An antibody Fv against a PRC-barrel domain

The surface this antibody covered, on a PRC-barrel domain-containing protein from Bacillaceae, consisted of strands bearing hydrophobic side chains, a short histidine-bearing helix and loops rich in charge. Every structure here was modeled, so read each effect on binding as a prediction, not a measurement.

Target: MRLSQLSGKELIDIERGQKLGVLGQTDLLFDEKTGLLKALIIPKSSWMGLKRREQDISIPWHHIETIGRDMIIVQNNKKD

Starting design: VH: EVQLQESGPSLVKPSQTLSLTCSVTGDSKNIDLWNWIRKFPGNKLEYMGYIFSSGYINYSPSLKSRISITRDTSKNQHYLQLNSVTSEDTATYYCASGDPDSWLVMVYWGQGTTLTVSS VL: DIVMTQSHKFMSTSVGHRVSITCKASQDVMWQVAWYQQKPGQSPKLLIYWASNRHTGVPDRFTGSGSGTDFTLTISNVQSEDLADYFCQQGYYIPLTFGGGTKLEIK

The predicted pose of the binder on its target:
């Protein structure tokens, strides 16, 4: 999957049943030594539609449960 | 374990540049995020910014015009510069880092170094 | 910037009691809150990350809870060595912001 394909997907907080908004362009931080993904970065200007944020958002990568065709599911996953 | 140690001057005059060094020892090969935080005399913590392993930098907007965070990977050190300091920059300065499995969570902290800005 | 409010600057308790320290975010930060302990003369130490995950080596009497805007650090069976300042921190919005701190005193 290419990073640009996240654009247009809706971000869902499954634990609280909340829609966080539809993504535009996003960024990734990853450890260049290991290739491990660290965080999804959502610039404040990235949100589509009527929802705008005042600040950039950072979501830890392991909190991303599922990347589907139309949505991205996040939840508070415990690391083990 | 990872150990962090801040070093630099304890006194700086107004309008000068503050320069601090964070030295890293121990098993730091998997540490990818290096942060600077300061604590003001009123017990208030302020996040200053970070440098990521790729060299990507993020600064707090309130400091962006005055701050510089850099690193020297061969010496296992990272540096804070803060230009044009005033008495409002008097604080204890900490460097901090996370572990490989966390993001923007400060797991390891230096002991802190107190800097006074006074005329 | 996101304001993290710890409404009580000071709290006092006795050994063996339970205390709850609260933190309120000015906007929804999901669960991206950490709690730090700073004992006198020491650097901050991570207790809880991502609202409820206890960092390795932290006694299980320290419990974090909450999501969205309201977060709580609960210390059960308080010990004399728990005398410290306690700070919350959000990591959802950039820049990161800390709460004003709560000083726990042990009688």
């Amino acid at each position: 999957m290419r990073l640009s394909q996240l654009s247009g997907k809706e971000l869902i907080d499954i634990e609280r049943g909340q829609k966080l908004g539809v993504l535009g362009q996003t960024d990734l931080l990853f450890d260049e030594k290991t290739g491990l993904l660290k965080a999804l970065i959502i610039p404040k200007s990235s949100w589509m539609g009527l929802k705008r944020r005042e600040q950039d958002i950072s979501i830890p990568w392991h909190h991303i449960e599922t990347i589907g065709r139309d949505m991205i599911i996040v939840q508070n996953n415990k690391k083990d | 374990e990872v150990q962090l140690q801040e070093s630099g001057p304890s006194l700086v005059k107004p309008s000068q540049t503050l320069s601090l060094t964070c030295s890293v020892t121990g098993d730091s090969k998997n540490i990818d995020l290096w942060n600077w935080i300061r604590k003001f005399p009123g017990n208030k913590l302020e996040y200053m910014g970070y440098i990521f392993s790729s060299g990507y930098i993020n600064y707090s907007p309130s400091l962006k015009s005055r701050i510089s965070i850099t690193r020297d990977t061969s010496k296992n050190q990272h540096y804070l510069q803060l230009n044009s300091v005033t008495s409002e920059d008097t604080a204890t300065y900490y460097c901090a880092s996370g572990d490989p499995d966390s993001w923007l969570v400060m797991v390891y902290w230096g002991q802190g170094t107190t800097l006074t800005v006074s005329s | 910037d996101i304001v993290m409010t710890q409404s009580h600057k000071f709290m006092s308790t006795s050994v063996g009691h339970r205390v709850s320290i609260t933190c309120k975010a000015s906007q929804d930060v999901m669960w991206q809150v950490a709690w730090y302990q700073q004992k006198p003369g020491q650097s901050p130490k991570l207790l809880i990350y991502w609202a409820s995950n206890r960092h390795t080596g932290v006694p299980d009497r320290f419990t974090g809870s909450g999501s969205g805007t309201d977060f709580t650090l609960t210390i059960s069976n308080v010990q004399s060595e728990d005398l410290a300042d306690y700070f919350c921190q959000q990591g959802y919005y950039i820049p990161l912001t800390f709460g004003g701190g709560t000083k726990l005193e042990i009688k």

HC and LC mark the antibody's heavy and light chains, each numbered sequentially; residues without either label belong to the target. Each variant was built from and compared with the parent, the best design up to that point.

Variant 1. LC Gly91 to Ser came out far ahead in the prediction and became the parent. Either residue only grazed Ser58, but nearby LC Met30 and LC Tyr92 now rested against Ile59. Serine is less flexible than glycine and may have steadied the LC third loop.

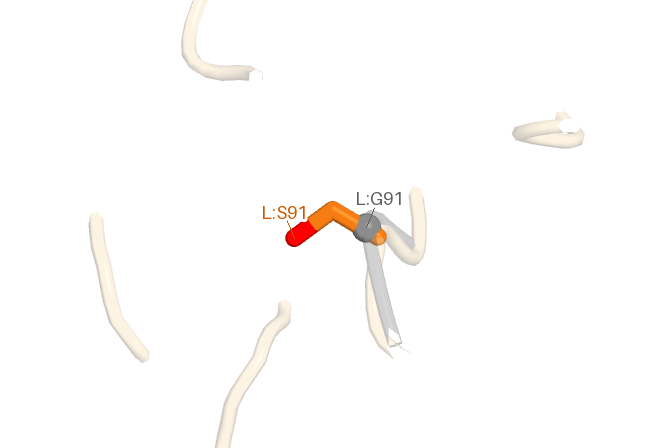
LC Gly91 to Ser, old side chain gray and new orange, with no target residue (blue in other close-ups) near enough to draw. Only one of the repeated predictions is pictured each time, with dashes for its possible hydrogen bonds; the description keeps to bonds found in a majority of the models.

Variant 2. HC Leu104 to Val was strongly disfavored by the calculation. Leucine had brushed Ser58, whereas valine made no consistent target contact. HC Phe52 left Lys38 and LC Met30 left Ile59, although HC Asp101 gained a salt bridge to Lys79. The shorter, branched side chain perhaps supported the surrounding loops less well.

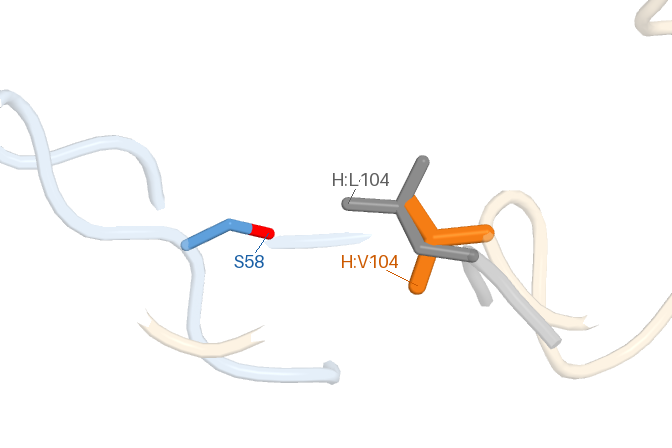
HC Leu104 to Val, with Ser58.

Variant 3. LC Tyr92 to Phe and LC Tyr93 to Phe together came out ahead in the prediction, and both were carried forward. LC position 92 kept its contacts with Ile57 and Ile59 and its backbone hydrogen bond to Ser58. LC position 93 stayed against Gln55 and Ile57 but gave up Arg53, including a hydrogen bond. Plain rings may have suited the isoleucines better, though this pairing could not apportion the credit.

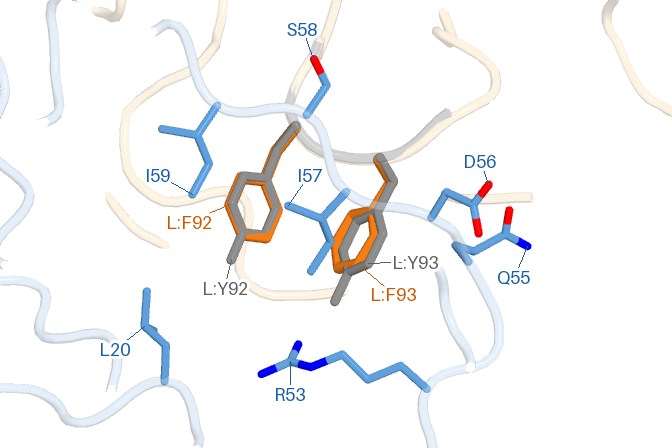
LC Tyr92 to Phe and LC Tyr93 to Phe, with Arg53 and Gln55 through Ile59.

Variant 4. LC Ser91 to Gly, a reversal, fell far behind in the prediction. Both residues merely skimmed Ser58, so contacts did not explain the loss. The result again fitted a role for serine in holding the loop's shape.

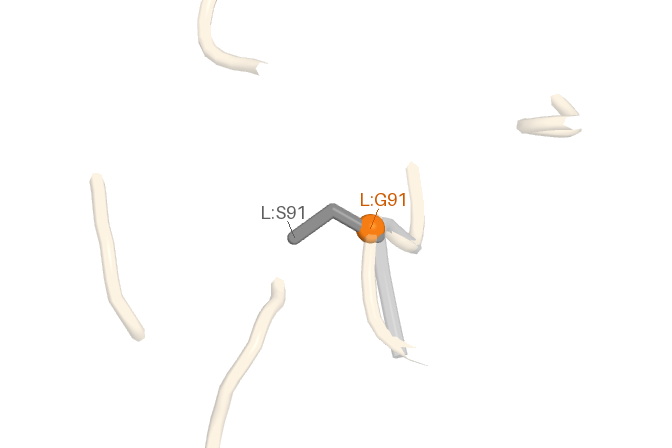
LC Ser91 to Gly, with no target residue near enough to draw.

Variant 5. HC Phe52 to Ile was disfavored by the calculation. The ring had lain across Leu29, Phe30 and Lys38; isoleucine scarcely reached Leu29. HC Asp32 also lost its salt bridge to Lys38. This patch apparently needed the breadth of a ring as well as hydrophobicity.

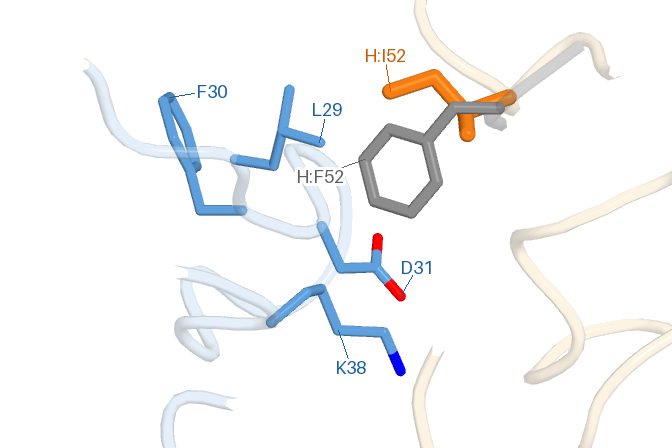
HC Phe52 to Ile, with Leu29, Phe30, Asp31 and Lys38.

Variant 6. With LC Phe92 to Ile, the design came out far behind in the prediction. Isoleucine retained Ile57 and the backbone bond to Ser58 but lost Ile59, while LC Gln32 switched its hydrogen bond from the Ser58 backbone to His63. A ring seemed better able to span both target isoleucines.

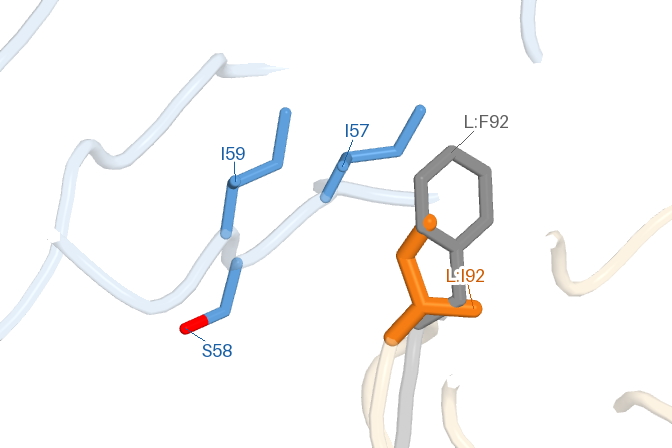
LC Phe92 to Ile, with Ile57, Ser58 and Ile59.

Variant 7. HC Asp99 to Thr, combined with HC Leu104 to Phe, was heavily disfavored by the calculation. In the parent, the aspartate formed a salt bridge with Lys79 and the leucine lay at the edge of Ser58. The variant could not be placed reliably on the target. Lost charge pairing or added bulk could have been responsible.

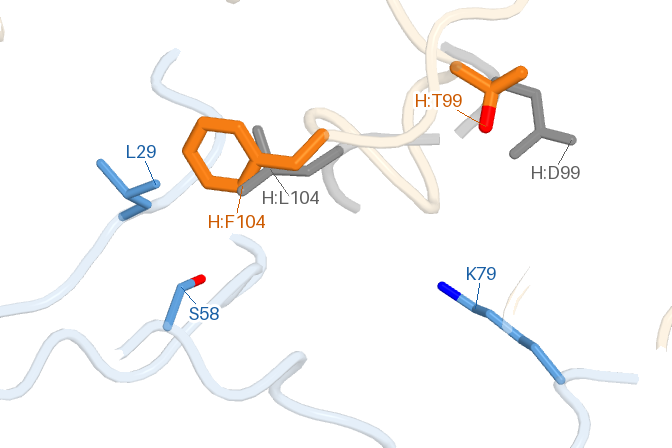
HC Asp99 to Thr and HC Leu104 to Phe, with Leu29, Ser58 and Lys79.

Variant 8. HC Trp103 to Ser finished far behind in the prediction. Tryptophan had nestled against Leu29, Lys38, Ala39 and Pro60 while hydrogen bonding to Ser58. Serine kept that bond and the Pro60 contact but lost the rest, suggesting that the large nonpolar surface supplied much of tryptophan's value.

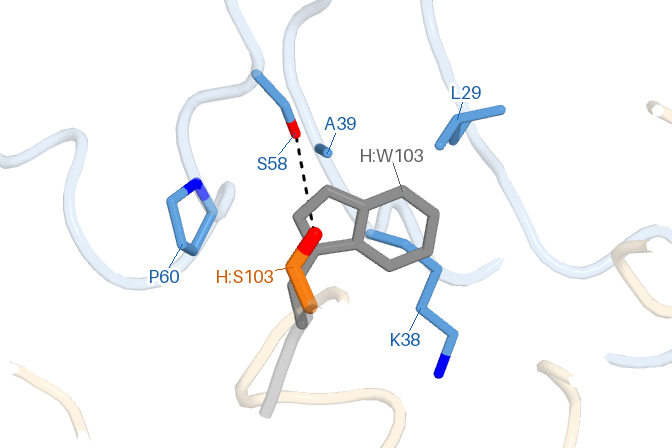
HC Trp103 to Ser, with Leu29, Lys38, Ala39, Ser58 and Pro60.

Variant 9. LC Phe93 to Asn was strongly disfavored by the calculation. Phenylalanine had leaned on Gln55 and Ile57; with asparagine, the model settled on no trustworthy binding arrangement. A small polar amide was probably poor cover for Ile57.

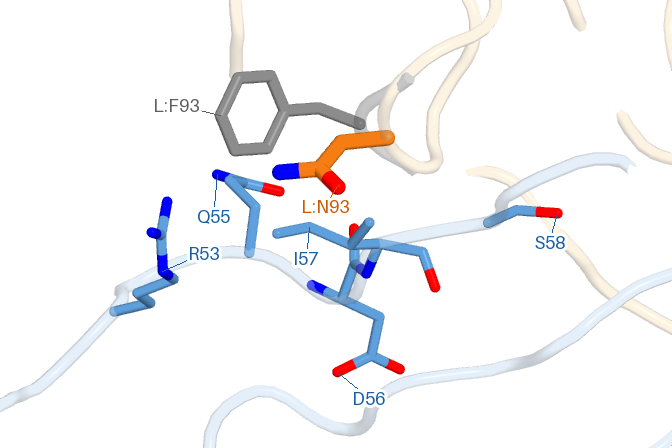
LC Phe93 to Asn, overlaid on the parent's pose, with Arg53 and Gln55 through Ser58.

Variant 10. LC Ile94 to Arg left the design far behind in the prediction. Isoleucine had sat against Asp56 and Ser58, sharing a backbone hydrogen bond with Asp56. Arginine might have paired with that acid, yet the variant's placement was uncertain. A long, charged side chain may have fitted badly here.

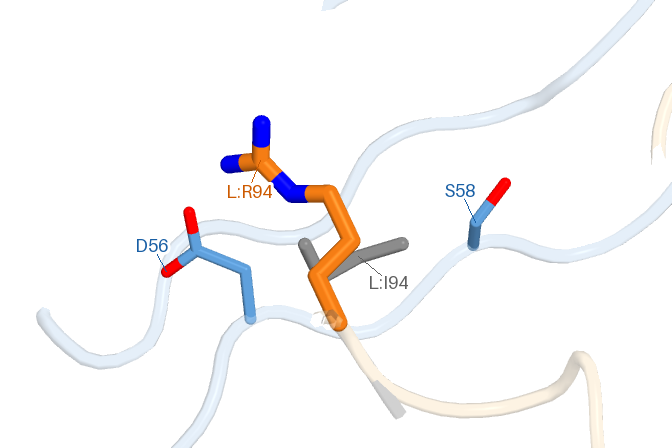
LC Ile94 to Arg, overlaid on the parent's pose, with Asp56 and Ser58.

Variant 11. HC Ser102 to Asp was disfavored by the calculation, and by a wide margin. Serine had lightly touched Lys38 and Lys79; aspartate only brushed Lys79, forming no salt bridge. HC Trp103 and LC Trp50 both lost Pro60, and HC Tyr56 lost Leu29. The added charge may have unsettled the neighboring aromatic contacts.

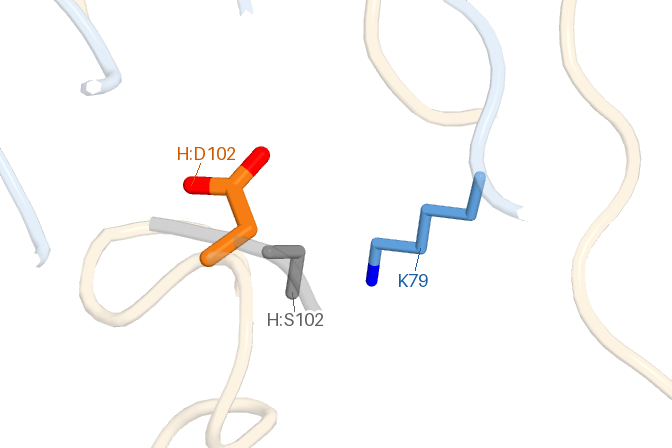
HC Ser102 to Asp, with Lys79.

Variant 12. LC Phe92 to Tyr came out behind in the prediction. Contacts with Ile57, Ser58 and Ile59 were unchanged, so the cost may have come from placing a hydroxyl in nonpolar surroundings. This reversal isolated a benefit of LC Phe92, leaving the merit of Phe over Tyr at LC position 93 unresolved.

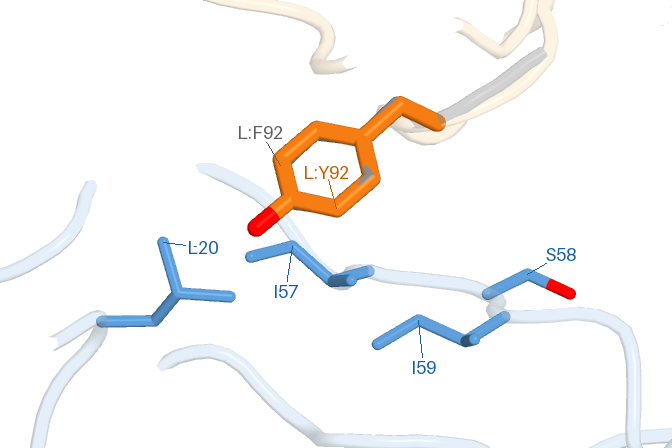
LC Phe92 to Tyr, with Leu20, Ile57, Ser58 and Ile59.

Variant 13. HC Pro100 to Thr and LC Met30 to Gln were, as a pair, strongly disfavored by the calculation. Threonine preserved the backbone hydrogen bond to Lys38. Methionine had rested on Asp13; glutamine hydrogen bonded to Asp13 and Arg16 and touched Leu20, while LC Trp31 lost Glu15. The new bonds did not rescue the pair, and neither mutation could be blamed alone.

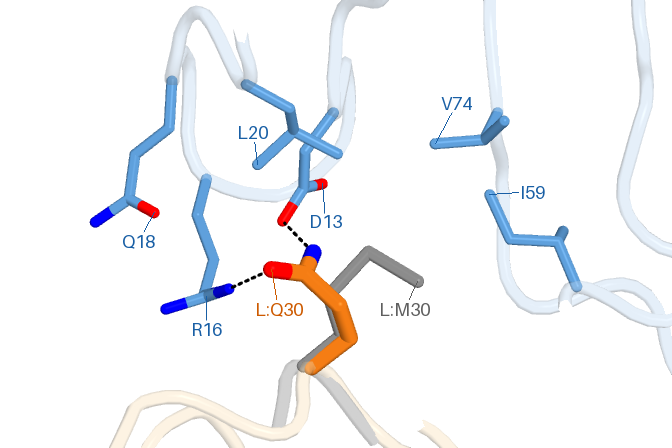
LC Met30 to Gln, with Asp13, Arg16, Gln18, Leu20, Ile59 and Val74.

Variant 14. LC Asp28 to Ser with LC Ser52 to Pro landed far behind in the prediction. The aspartate's salt bridge to Arg16 gave way to glancing contacts with Arg16 and Gln18, and LC position 52 remained marginal to Asn76. HC Asp99 and LC Tyr49 also lost their hold on Lys79. The missing charge, the proline's backbone constraint, or both may have mattered.

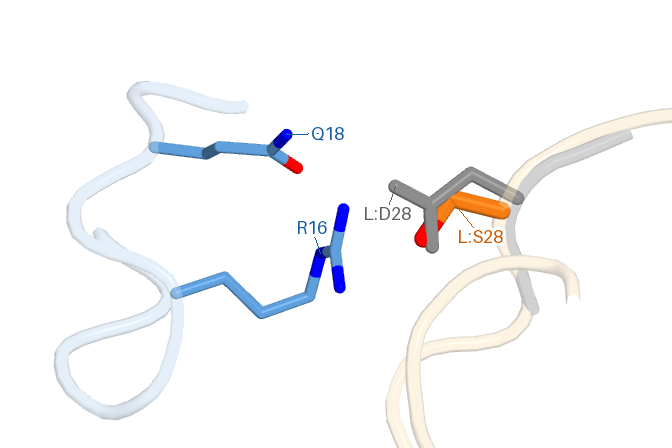
LC Asp28 to Ser, with Arg16 and Gln18.

Variant 15. HC Asp101 to Ser was favored by the calculation and gave a new parent. Both side chains lay against Lys79, so the contacts offered no clear explanation. Some earlier models had put this aspartate near Asp80, and a neutral residue may have avoided that repulsion.

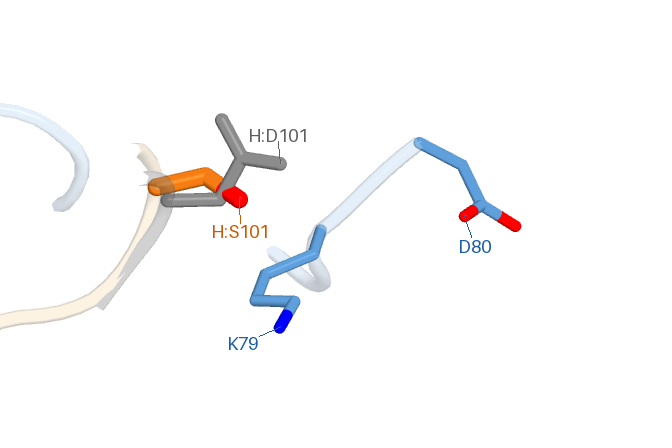
HC Asp101 to Ser, with Lys79 and Asp80.

Variant 16. LC Ile94 to Leu came out about level in the prediction, and isoleucine stayed. Leucine reproduced the backbone bond to Asp56 and the contacts with Asp56 and Ser58, suggesting that either aliphatic shape fitted.

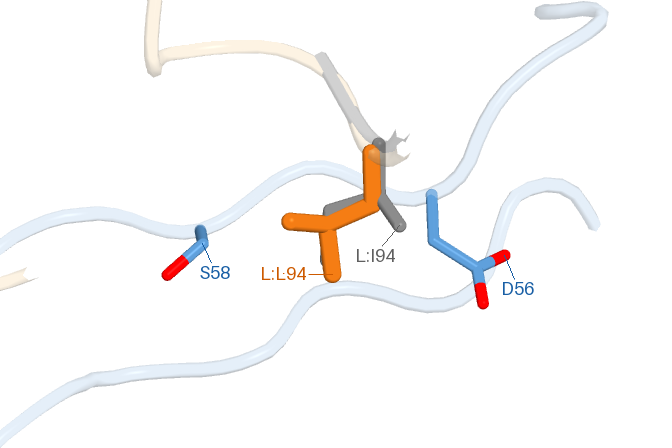
LC Ile94 to Leu, with Asp56 and Ser58.

The best design overall was variant 15, carrying LC Gly91 to Ser, LC Tyr92 to Phe, LC Tyr93 to Phe and HC Asp101 to Ser. It came out far ahead of the start in the prediction, with a confidently modeled interface.

Final design: VH: EVQLQESGPSLVKPSQTLSLTCSVTGDSKNIDLWNWIRKFPGNKLEYMGYIFSSGYINYSPSLKSRISITRDTSKNQHYLQLNSVTSEDTATYYCASGDPSSWLVMVYWGQGTTLTVSS VL: DIVMTQSHKFMSTSVGHRVSITCKASQDVMWQVAWYQQKPGQSPKLLIYWASNRHTGVPDRFTGSGSGTDFTLTISNVQSEDLADYFCQQSFFIPLTFGGGTKLEIK

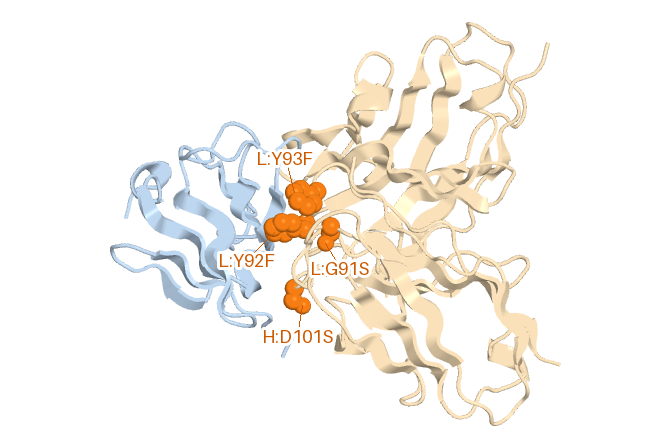
The final complex, target pale blue and binder pale orange, with side chains that differ from the start as orange spheres.

So what did this target want? The predictions favored broad rings on its nonpolar patches: HC Phe52 and HC Trp103 around Leu29 and Lys38, LC Phe92 across Ile57 and Ile59, and an aromatic at LC position 93. They favored Ile or Leu at LC position 94, where the loop's backbone paired with the target's, and LC Ser91 and HC Leu104 as likely loop supports. Near Lys79, they preferred neutral serines at HC positions 101 and 102.

The final model also kept LC Trp31 and LC Trp50 around His63, and salt bridges from HC Asp32 to Lys38, HC Asp99 to Lys79 and LC Asp28 to Arg16, though none of these was tested alone. The calculation argued against shrinking the rings, putting a hydroxyl on LC Phe92, or adding a charge merely because an opposite one lay nearby.